# Around one glutamate: reworking a nanobody against a bacteriocin immunity protein

A glutamate on a helix gives this binding site its character. It carries a negative charge, yet greasy side chains lie close by, so a binder has to satisfy both. The target is a bacteriocin immunity protein from Lactobacillaceae, one of a group of proteins that protect bacteria from bacteriocins, their antimicrobial peptides. The binder is a nanobody. Its structures and binding effects are all computed, and however plausible they look, none has been measured.

Target sequence: MTFKKPDADWLHDSLSELLSNNIISDTEKSIFVSAKKALEKTKNDRSVVSLLKSQLTPLAINQKLTAVSVQFFNELSQRYIGPTGIGGRDVLFNI

Starting nanobody: DVQLQASGGGSVQAGGSLRLSCVASQNIDTLYALGWYRQVPGSQRERVALILFGLNIYAGSVEGRFTISRDNAKNSIYLQMNNLKPEDSAVYYCRAYKGTVYWGQGTQVTVSS

Here is the predicted structure of the unmutated complex.
Amino acid sequence: MTFKKPDADWLHDSLSELLSNNIISDTEKSIFVSAKKALEKTKNDRSVVSLLKSQLTPLAINQKLTAVSVQFFNELSQRYIGPTGIGGRDVLFNI
Amino acid sequence: DVQLQASGGGSVQAGGSLRLSCVASQNIDTLYALGWYRQVPGSQRERVALILFGLNIYAGSVEGRFTISRDNAKNSIYLQMNNLKPEDSAVYYCRAYKGTVYWGQGTQVTVSS
């Protein structure tokens, strides 16, 4: 599936790969399945990212993200600058 | 379209090594989820190794023996396979993701006892 928008295509590709091969937690799977479905239905990548950031931020703060999801969140934040729910910082998280 | 050309397969005795190469037709900086998969007849392709968000992710059966790497200047990804076992015998496919999945043509790896 292609959105003819580089960041939306990247987002859809990334969610698809995160949901493959059982490499993320069940909590993360739930978040990413919902995000992928919303992206495919609405085509509104900025809306989907706003929700993703709000759901992932508390997990990052509480150190409940898997390593691959931390790196996804870091790249997501670089591509989509805006409110994160942690004071609007666009900070890379290292593990 | 992304075209991927895999090479480096062959026959080797158990305990041996092989290095697979895959050359992409596009700059691999524009590709996502670069990886190697393998397939034996009658089974689905299985993930062997994947580069995702700068992390190298391996199947448990090959961890410690196989190393995935990339060379952006040569538009190439590699799989170094050490301490090969007969159960590693398969057709190996390189893979990239850009809006959809692209597969290389397979390269046969055969490991004899």
């Amino acid at each position: 599936m292609t959105f003819k928008k580089p960041d939306a295509d990247w987002l859809h590709d990334s969610l698809s790969e995160l949901l493959s091969n059982n490499i993320i937690s069940d909590t993360e799977k739930s978040i990413f399945v919902s995000a992928k479905k919303a992206l495919e239905k609405t085509k509104n990548d900025r809306s989907v990212v706003s929700l993703l950031k709000s759901q992932l931020t508390p997990l990052a703060i509480n150190q409940k993200l898997t390593a691959v999801s931390v790196q996804f969140f870091n790249e997501l934040s670089q591509r989509y600058i805006g409110p994160t729910g942690i004071g609007g910082r666009d900070v890379l998280f290292n593990i | 379209d992304v075209q991927l050309q895999a090479s480096g397969g062959g026959s080797v005795q158990a305990g041996g090594s092989l290095r697979l190469s895959c050359v992409a037709s596009q700059n691999i900086d524009t590709l996502y989820a670069l990886g190697w998969y393998r397939q034996v007849p009658g089974s689905q392709r299985e993930r062997v190794a994947l580069i995702l968000f700068g992390l190298n992710i391996y199947a448990g059966s090959v961890e410690g023996r196989f190393t995935i790497s990339r060379d952006n200047a040569k538009n190439s990804i590699y799989l170094q396979m050490n301490n090969l076992k007969p159960e590693d015998s398969a057709v190996y496919y390189c893979r990239a993701y850009k809006g959809t999945v692209y597969w290389g043509q397979g390269t046969q790896v055969t490991v004899s006892s």

Numbering runs sequentially along each chain. The glutamate is E17 of the target. In the starting model, the nanobody's R95 formed a salt bridge with it, while A33 and Y97 packed against it. Y32 lay on W10 and D13, and L52, F53, L55 and I57 covered a greasier area around V68. Each variant below is compared with the reference, meaning the best design so far.

## 1. I57E

I57, in CDR2, packed against the target's I23 and V68. The mutation replaced this greasy side chain with a negatively charged one.

The variant was predicted to weaken binding, so the starting design remained the reference. E57 still touched I23 but lost V68. A charged group probably suits these two nonpolar neighbors poorly.

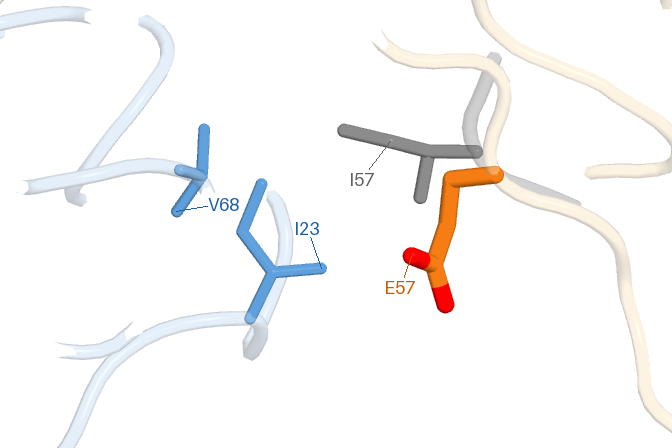
Close-up of I57E beside the target's I23 and V68, with the old side chain in gray, the new one in orange and the target's residues in blue. The close-ups each come from a single predicted structure, whose polar contacts are dashed; only those that persist from model to model count as bonds in the text.

## 2. F53Y

F53, also in CDR2, had the widest set of contacts in the design: S14, L18, V68, Q71 and F72 of the target. Tyrosine keeps the aromatic ring and adds a hydroxyl.

This small change was predicted to weaken binding by a wide margin, and the reference stayed put. The model gave no trustworthy placement for Y53, so its contacts can't be read. One possible reason is that a polar hydroxyl is unwelcome near L18, V68 and F72.

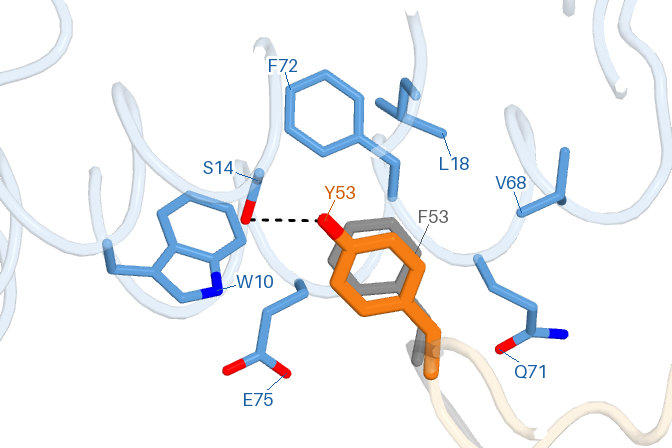
Close-up of F53Y near the target's W10, S14, L18, V68, Q71, F72 and E75.

## 3. A33V/F53M/L55N

Three positions changed together. A33, in CDR1, packed on E17; F53 had its broad set of contacts; and L55, in CDR2, lay against A67, V68 and Q71.

Binding was predicted to weaken greatly, and the reference was kept. The model could not place the variant with confidence. Asparagine's polar side chain is a likely poor match for A67 and V68, but the three mutations cannot be told apart here.

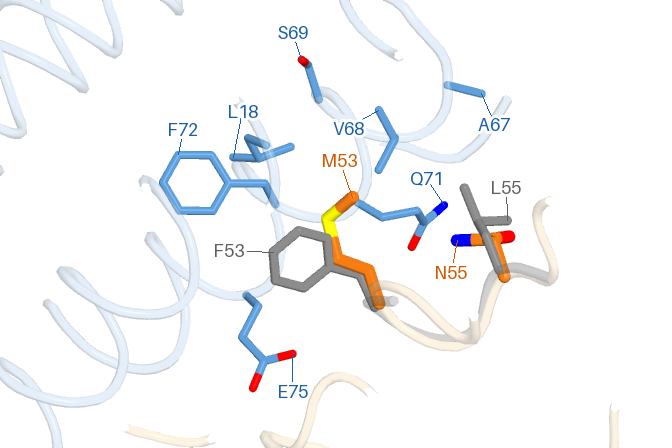
Close-up of F53M and L55N, laid onto the earlier design's pose, near the target's L18, A67, V68, S69, Q71, F72 and E75.

## 4. Y32R/A33K/L52R

This variant brought in three positive charges. Y32 had packed on W10 and D13, A33 on E17, and L52 on V68.

With D13 and E17 nearby, extra positive charge might look attractive. Even so, the prediction was a large loss of binding, and the reference did not change. No reliable pose came out, so it is unclear whether the new side chains reached the acids. L52R probably hurt by setting a charge against nonpolar V68, though the shares of blame are unknown.

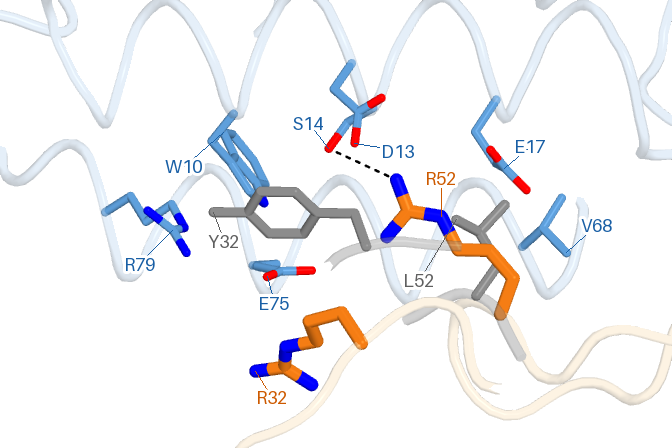
Close-up of Y32R and L52R near the target's W10, D13, S14, E17, V68, E75 and R79.

## 5. R95D

R95, in CDR3, held the salt bridge with E17. Aspartate reverses the charge at that position.

The variant was predicted to weaken binding severely, leaving the reference in place. The pose was too uncertain to show where D95 would go. Charge offers a simple reading: an attraction to E17 was likely exchanged for a repulsion.

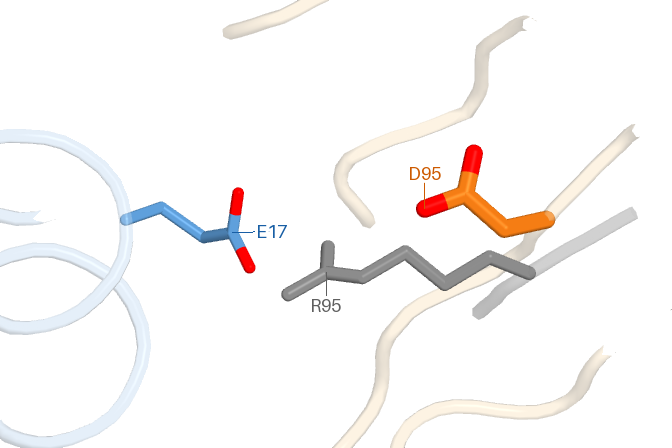
Close-up of R95D beside the target's E17.

## 6. L55P

L55 packed against A67, V68 and Q71. Proline is also nonpolar, but it is smaller and makes the backbone stiffer.

Predicted binding fell sharply, and the reference carried on unchanged. Since the model had no dependable position for P55, the contacts do not explain the loss. The stiffer backbone may have disturbed the loop.

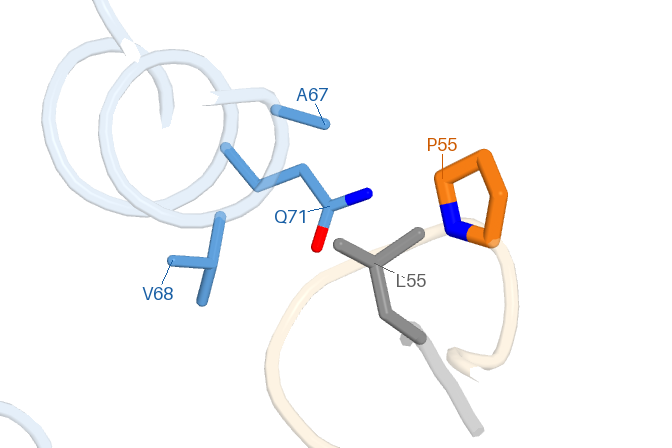
Close-up of L55P near the target's A67, V68 and Q71.

## 7. L50F

L50 sits in CDR2 and had no lasting contact with the target. Phenylalanine is larger and aromatic.

The bigger side chain did reach the target, packing on E17, yet the variant was predicted to weaken binding. The reference stood. The new contact does not explain the loss; the added bulk may have cost more than it returned.

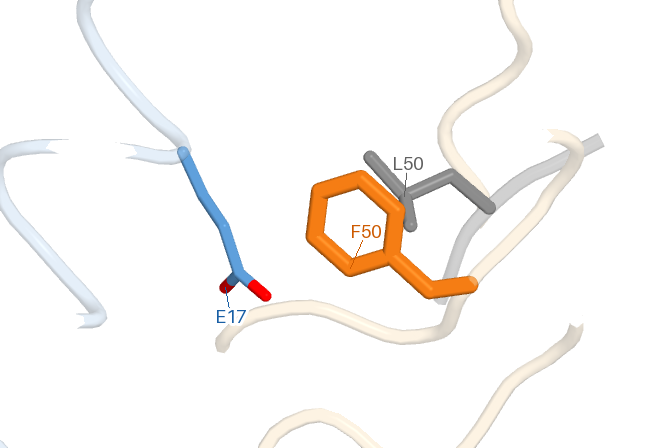
Close-up of L50F beside the target's E17.

## 8. L52E

L52 packed on V68. The mutation put a negative charge in place of its greasy side chain.

A large weakening of binding was predicted, so the reference was retained. E52 had no confident placement. A charged side chain is probably a bad partner for V68, as was suspected for L52R.

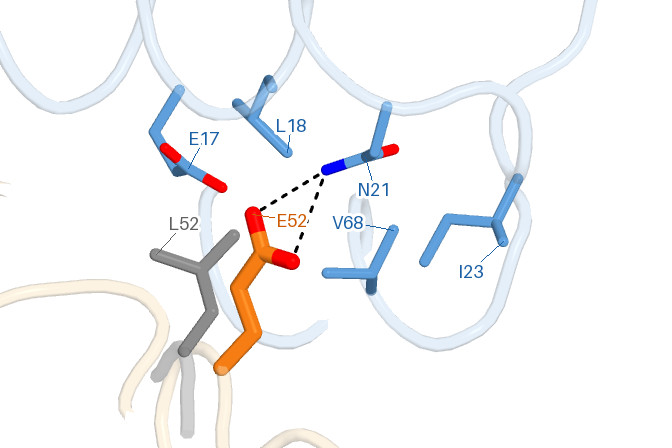
Close-up of L52E near the target's E17, L18, N21, I23 and V68.

## 9. Y32L/F53I/K98Y

Here Y32, on W10 and D13, and F53, with its five contacts, both became smaller aliphatic residues. K98, in CDR3, had no steady contact and became tyrosine.

The combination was predicted to weaken binding, though not as drastically as many earlier variants, and it was not carried forward. L32 kept W10 and D13 and added S14. I53 held L18, Q71 and F72 but lost S14 and V68, while Y98 still made no steady contact. Elsewhere, the side chain of R47 gained a hydrogen bond to the backbone of N21. The smaller side chain at 53 may account for part of the loss, but no single mutation was isolated.

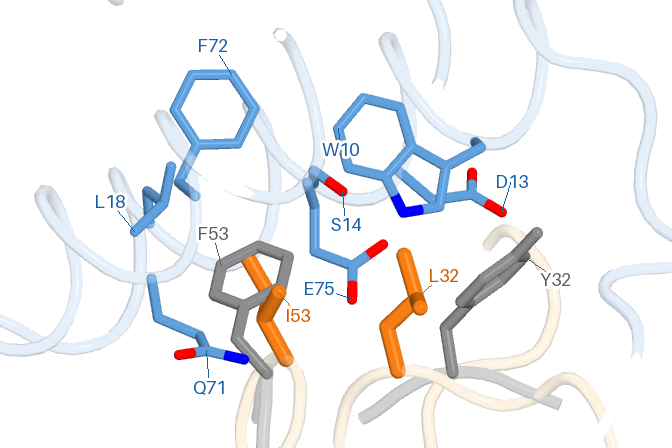
Close-up of Y32L and F53I near the target's W10, D13, S14, L18, Q71, F72 and E75.

## 10. Y97L

Y97, in CDR3, packed on D13 and E17. Leucine is smaller and has neither the ring nor the hydroxyl.

This variant was predicted to strengthen binding by a large margin, and it became the new reference. L97 touched the same two residues as before, while L52 lost its contact with V68. Those contacts do not explain so large a gain.

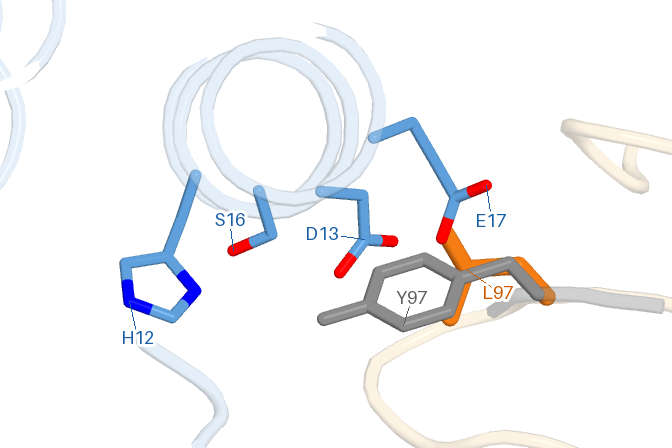
Close-up of Y97L near the target's H12, D13, S16 and E17.

## 11. L50Y

In the new reference, L50 only grazed E17 and N21. Tyrosine offered more size and a hydroxyl.

Y50 formed a hydrogen bond to N21, but the variant was still predicted to weaken binding greatly. The reference remained Y97L. As with L50F, a new contact came without a benefit, and excess bulk is again a possible cause that the contacts do not confirm.

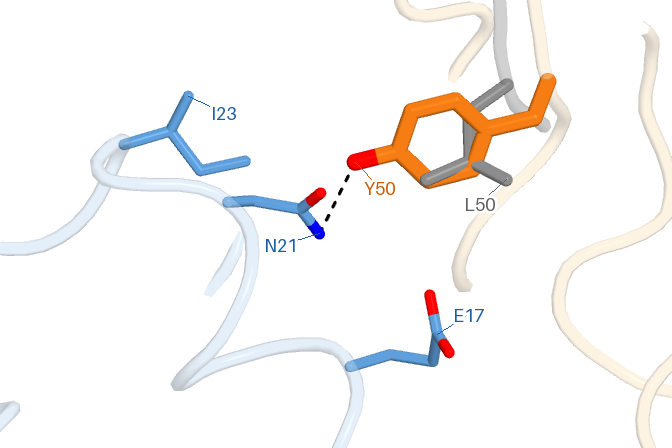
Close-up of L50Y near the target's E17, N21 and I23.

## 12. L52F

L52 now packed on E17. The mutation kept the position nonpolar but made it larger and aromatic.

Binding was predicted to weaken by a wide margin, and the reference held. F52 itself touched more of the target: E17, L18, I23 and V68. Meanwhile F53 lost L18 and V68 and picked up E75, and a backbone hydrogen bond between the nanobody's G99 and the target's M1 disappeared. The larger ring probably gained its contacts at its neighbor's expense.

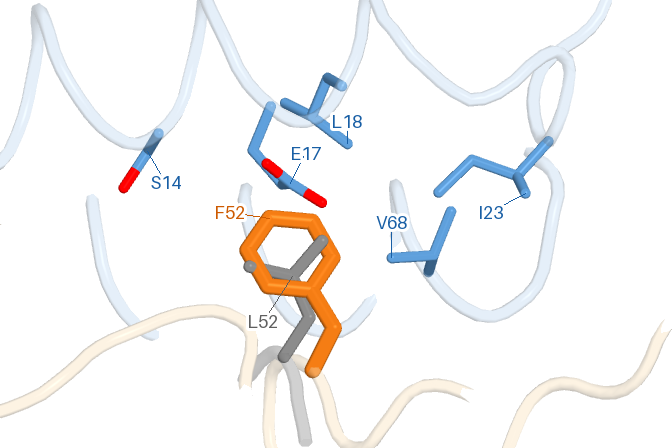
Close-up of L52F near the target's S14, E17, L18, I23 and V68.

## 13. Y32K/F53G/L97K

Y32 packed on W10 and D13, and L97 on D13 and E17; both became lysine. F53, which in this reference touched W10 as well as S14, L18, V68, Q71 and F72, became glycine.

The prediction was a large loss of binding, so the variant was dropped. No trustworthy pose was available. Glycine has no side chain to replace the many contacts of F53, which likely mattered, but the lysines cannot be judged separately.

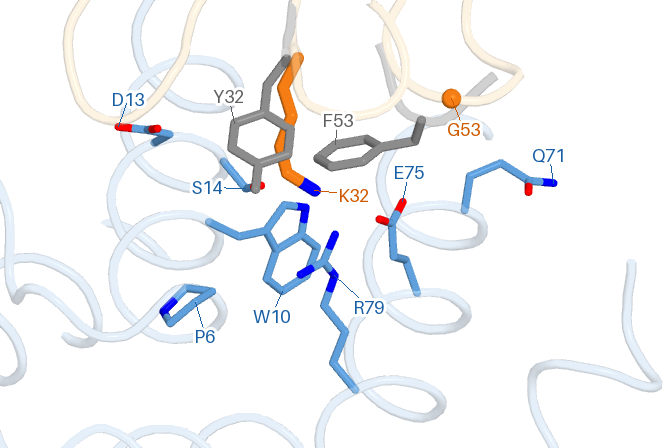
Close-up of Y32K and F53G, laid onto the earlier design's pose, near the target's P6, W10, D13, S14, Q71, E75 and R79.

## 14. A33I/L52F/K98T

A33 and L52 both packed on E17, and K98 made slight contact with D13. This variant enlarged the first two side chains and removed the charge from the third.

It was predicted to weaken binding heavily, and the reference was unchanged. The model could not settle on a pose. L52F had already been predicted to do great harm alone, so it may explain much of this result; what A33I and K98T added remains open.

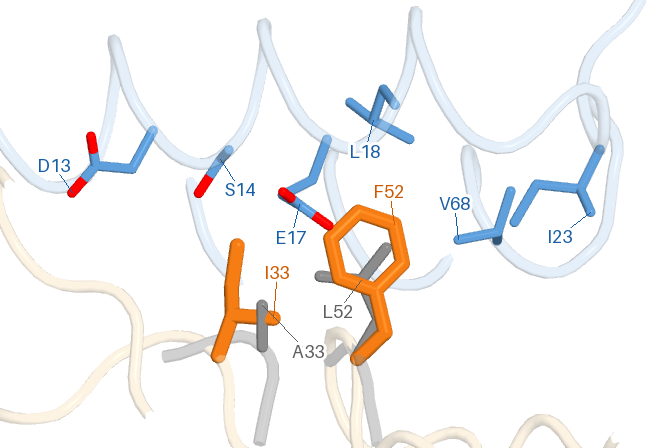
Close-up of A33I and L52F near the target's D13, S14, E17, L18, I23 and V68.

## 15. A33N/L55R/K98R

A33 packed on E17, L55 on A67, V68 and Q71, and K98 brushed D13. The mutations made 33 polar, put a charge at 55, and kept the charge at 98.

Again a large weakening was predicted, and the reference survived. The nanobody shifted on the target, and none of the three new residues kept a steady contact. R47 gained a salt bridge with E17, L52 reached L18, and F53 reached E75. In exchange, Y32 lost D13, L97 lost E17, and G99 lost its backbone hydrogen bond with M1. Arginine probably fits badly against A67 and V68, though the effect of each mutation is unresolved.

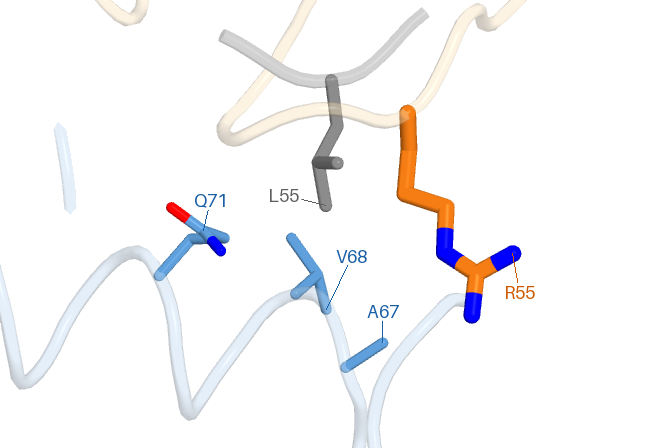
Close-up of L55R near the target's A67, V68 and Q71.

## 16. A33S

This time A33, packed on E17, changed alone. Serine is nearly as small as alanine but carries a hydroxyl.

The variant was predicted to strengthen binding and became the new reference. S33 kept its packing on E17 and added a hydrogen bond to it. Y32 also gained contact with D9 and a hydrogen bond from its side chain to the backbone of P6. A small polar group next to a charged residue is a likely source of the gain.

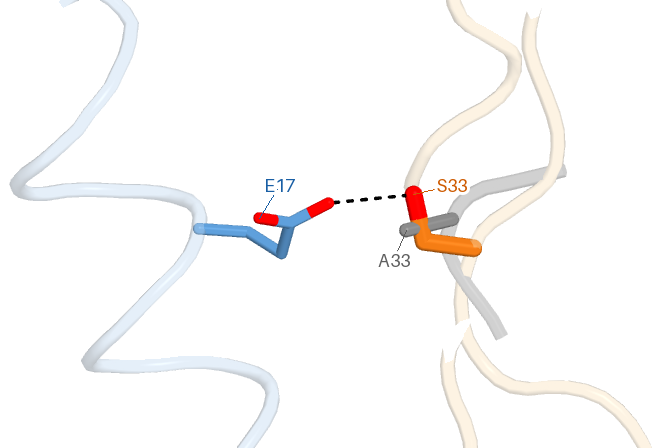
Close-up of A33S beside the target's E17.

## 17. L50I/F53L/R95G

L50 lightly touched E17 and N21, F53 packed on six target residues, and R95 held its salt bridge with E17. All three side chains were replaced by others, with R95 cut back to glycine.

Predicted binding dropped by a large amount, and the reference with S33 stayed in place. I50 kept the same light contacts, but L53 retained only F72, and G95 had no steady contact. Y32 exchanged its hydrogen bond to the P6 backbone for one to D7. Losing both the salt bridge and most of the packing at 53 probably explains the drop, in unknown proportions.

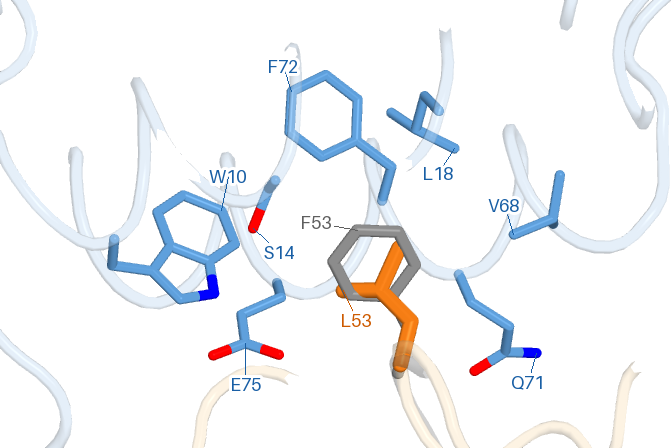
Close-up of F53L near the target's W10, S14, L18, V68, Q71, F72 and E75.

## 18. S33D

S33 packed on E17 and hydrogen-bonded to it. Aspartate is still small and polar, but negatively charged.

The variant was predicted to weaken binding, and the reference kept its serine. D33 sat close to E17 with the same charge, so repulsion is the likely reason. Y32 again traded its hydrogen bond to the P6 backbone for one to D7.

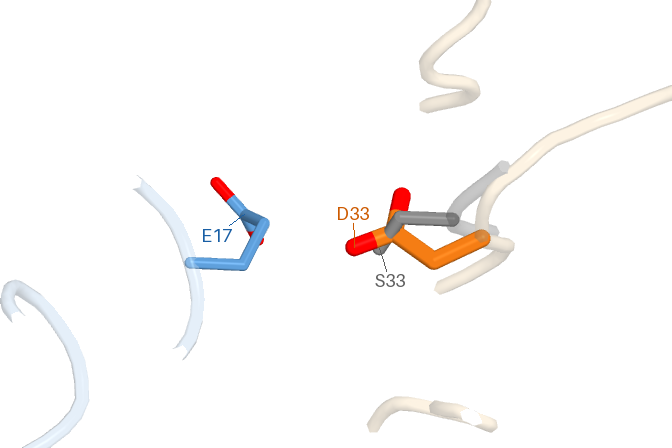
Close-up of S33D beside the target's E17.

## 19. T30S/Y32I/L97R

T30, in CDR1, had no steady contact. Y32 packed on D9, W10 and D13 and hydrogen-bonded to the backbone of P6. L97 packed on D13 and E17.

Together these mutations were predicted to strengthen binding, and the variant became the reference. S30 still made no steady contact. I32 gave up P6 and D9 but packed on W10, D13 and E17. R97 packed on D13, S16 and E17 and formed a salt bridge with E17. Y37 gained packing and a hydrogen bond with N21, and L52 regained V68, while R47 lost a hydrogen bond to N21 and F53 lost W10. The second salt bridge is a plausible contributor, but no mutation was tested alone.

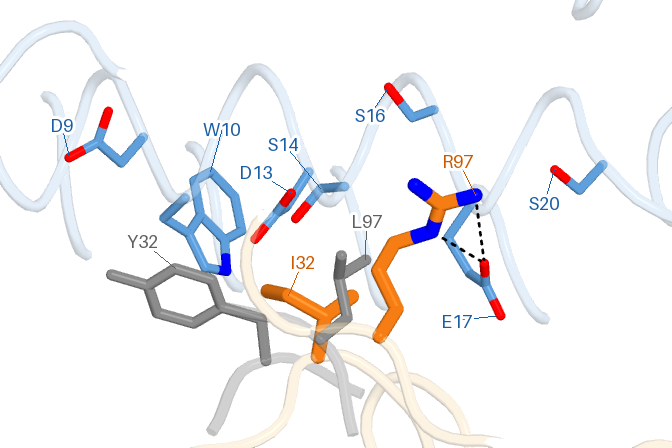
Close-up of Y32I and L97R near the target's D9, W10, D13, S14, S16, E17 and S20.

## The best design

The last variant was the best overall. It differs from the starting nanobody by T30S, Y32I, A33S and Y97R, the last reached by way of leucine, and is predicted to bind far more strongly.

Final nanobody: DVQLQASGGGSVQAGGSLRLSCVASQNIDSLISLGWYRQVPGSQRERVALILFGLNIYAGSVEGRFTISRDNAKNSIYLQMNNLKPEDSAVYYCRARKGTVYWGQGTQVTVSS

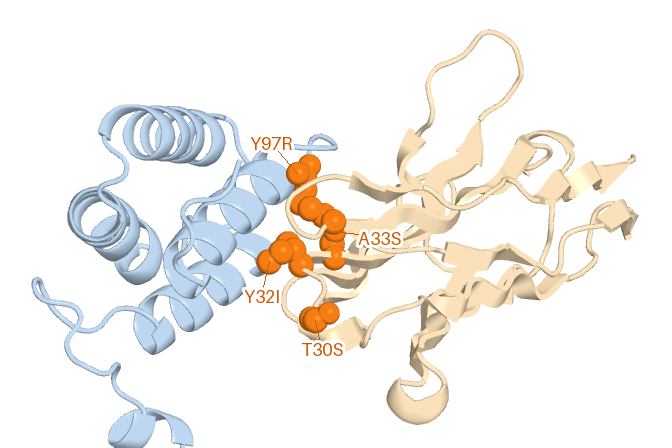
The whole final complex, with the target in pale blue, the nanobody in pale orange and the side chains that differ from the start shown as orange spheres.

## What this target wants from a binder

The predictions favor a binder that treats the site as two neighborhoods. Around E17 they favor positive charge and small polar groups. Arginine at 95 forms a salt bridge, and reversing its charge was predicted to be very costly. Serine at 33 was predicted to do better than alanine or aspartate. At 97, leucine clearly beat tyrosine in the predictions, and arginine then appeared in the best design, though only alongside two other mutations. Lysine there came in a losing combination, so positive charge at 97 is not a guarantee.

Around V68, the predictions favor greasy side chains of the right size: phenylalanine at 53, leucine at 52 and 55, and isoleucine at 57. At 53 even an added hydroxyl was predicted to hurt badly, and every other replacement also lost, though always in company. At 52, both a charge and a larger ring did poorly. At 50, where contact is slight, bulkier aromatic residues made new contacts without helping.

Position 32 is less certain. Isoleucine belongs to the best design and leucine to a losing one, both in combinations, so the choice there rests on thin evidence.

The main things to avoid, as the predictions have it, are negative charge next to E17, charge in the greasy area, and the assumption that a variant with more contacts will also be predicted to bind more tightly.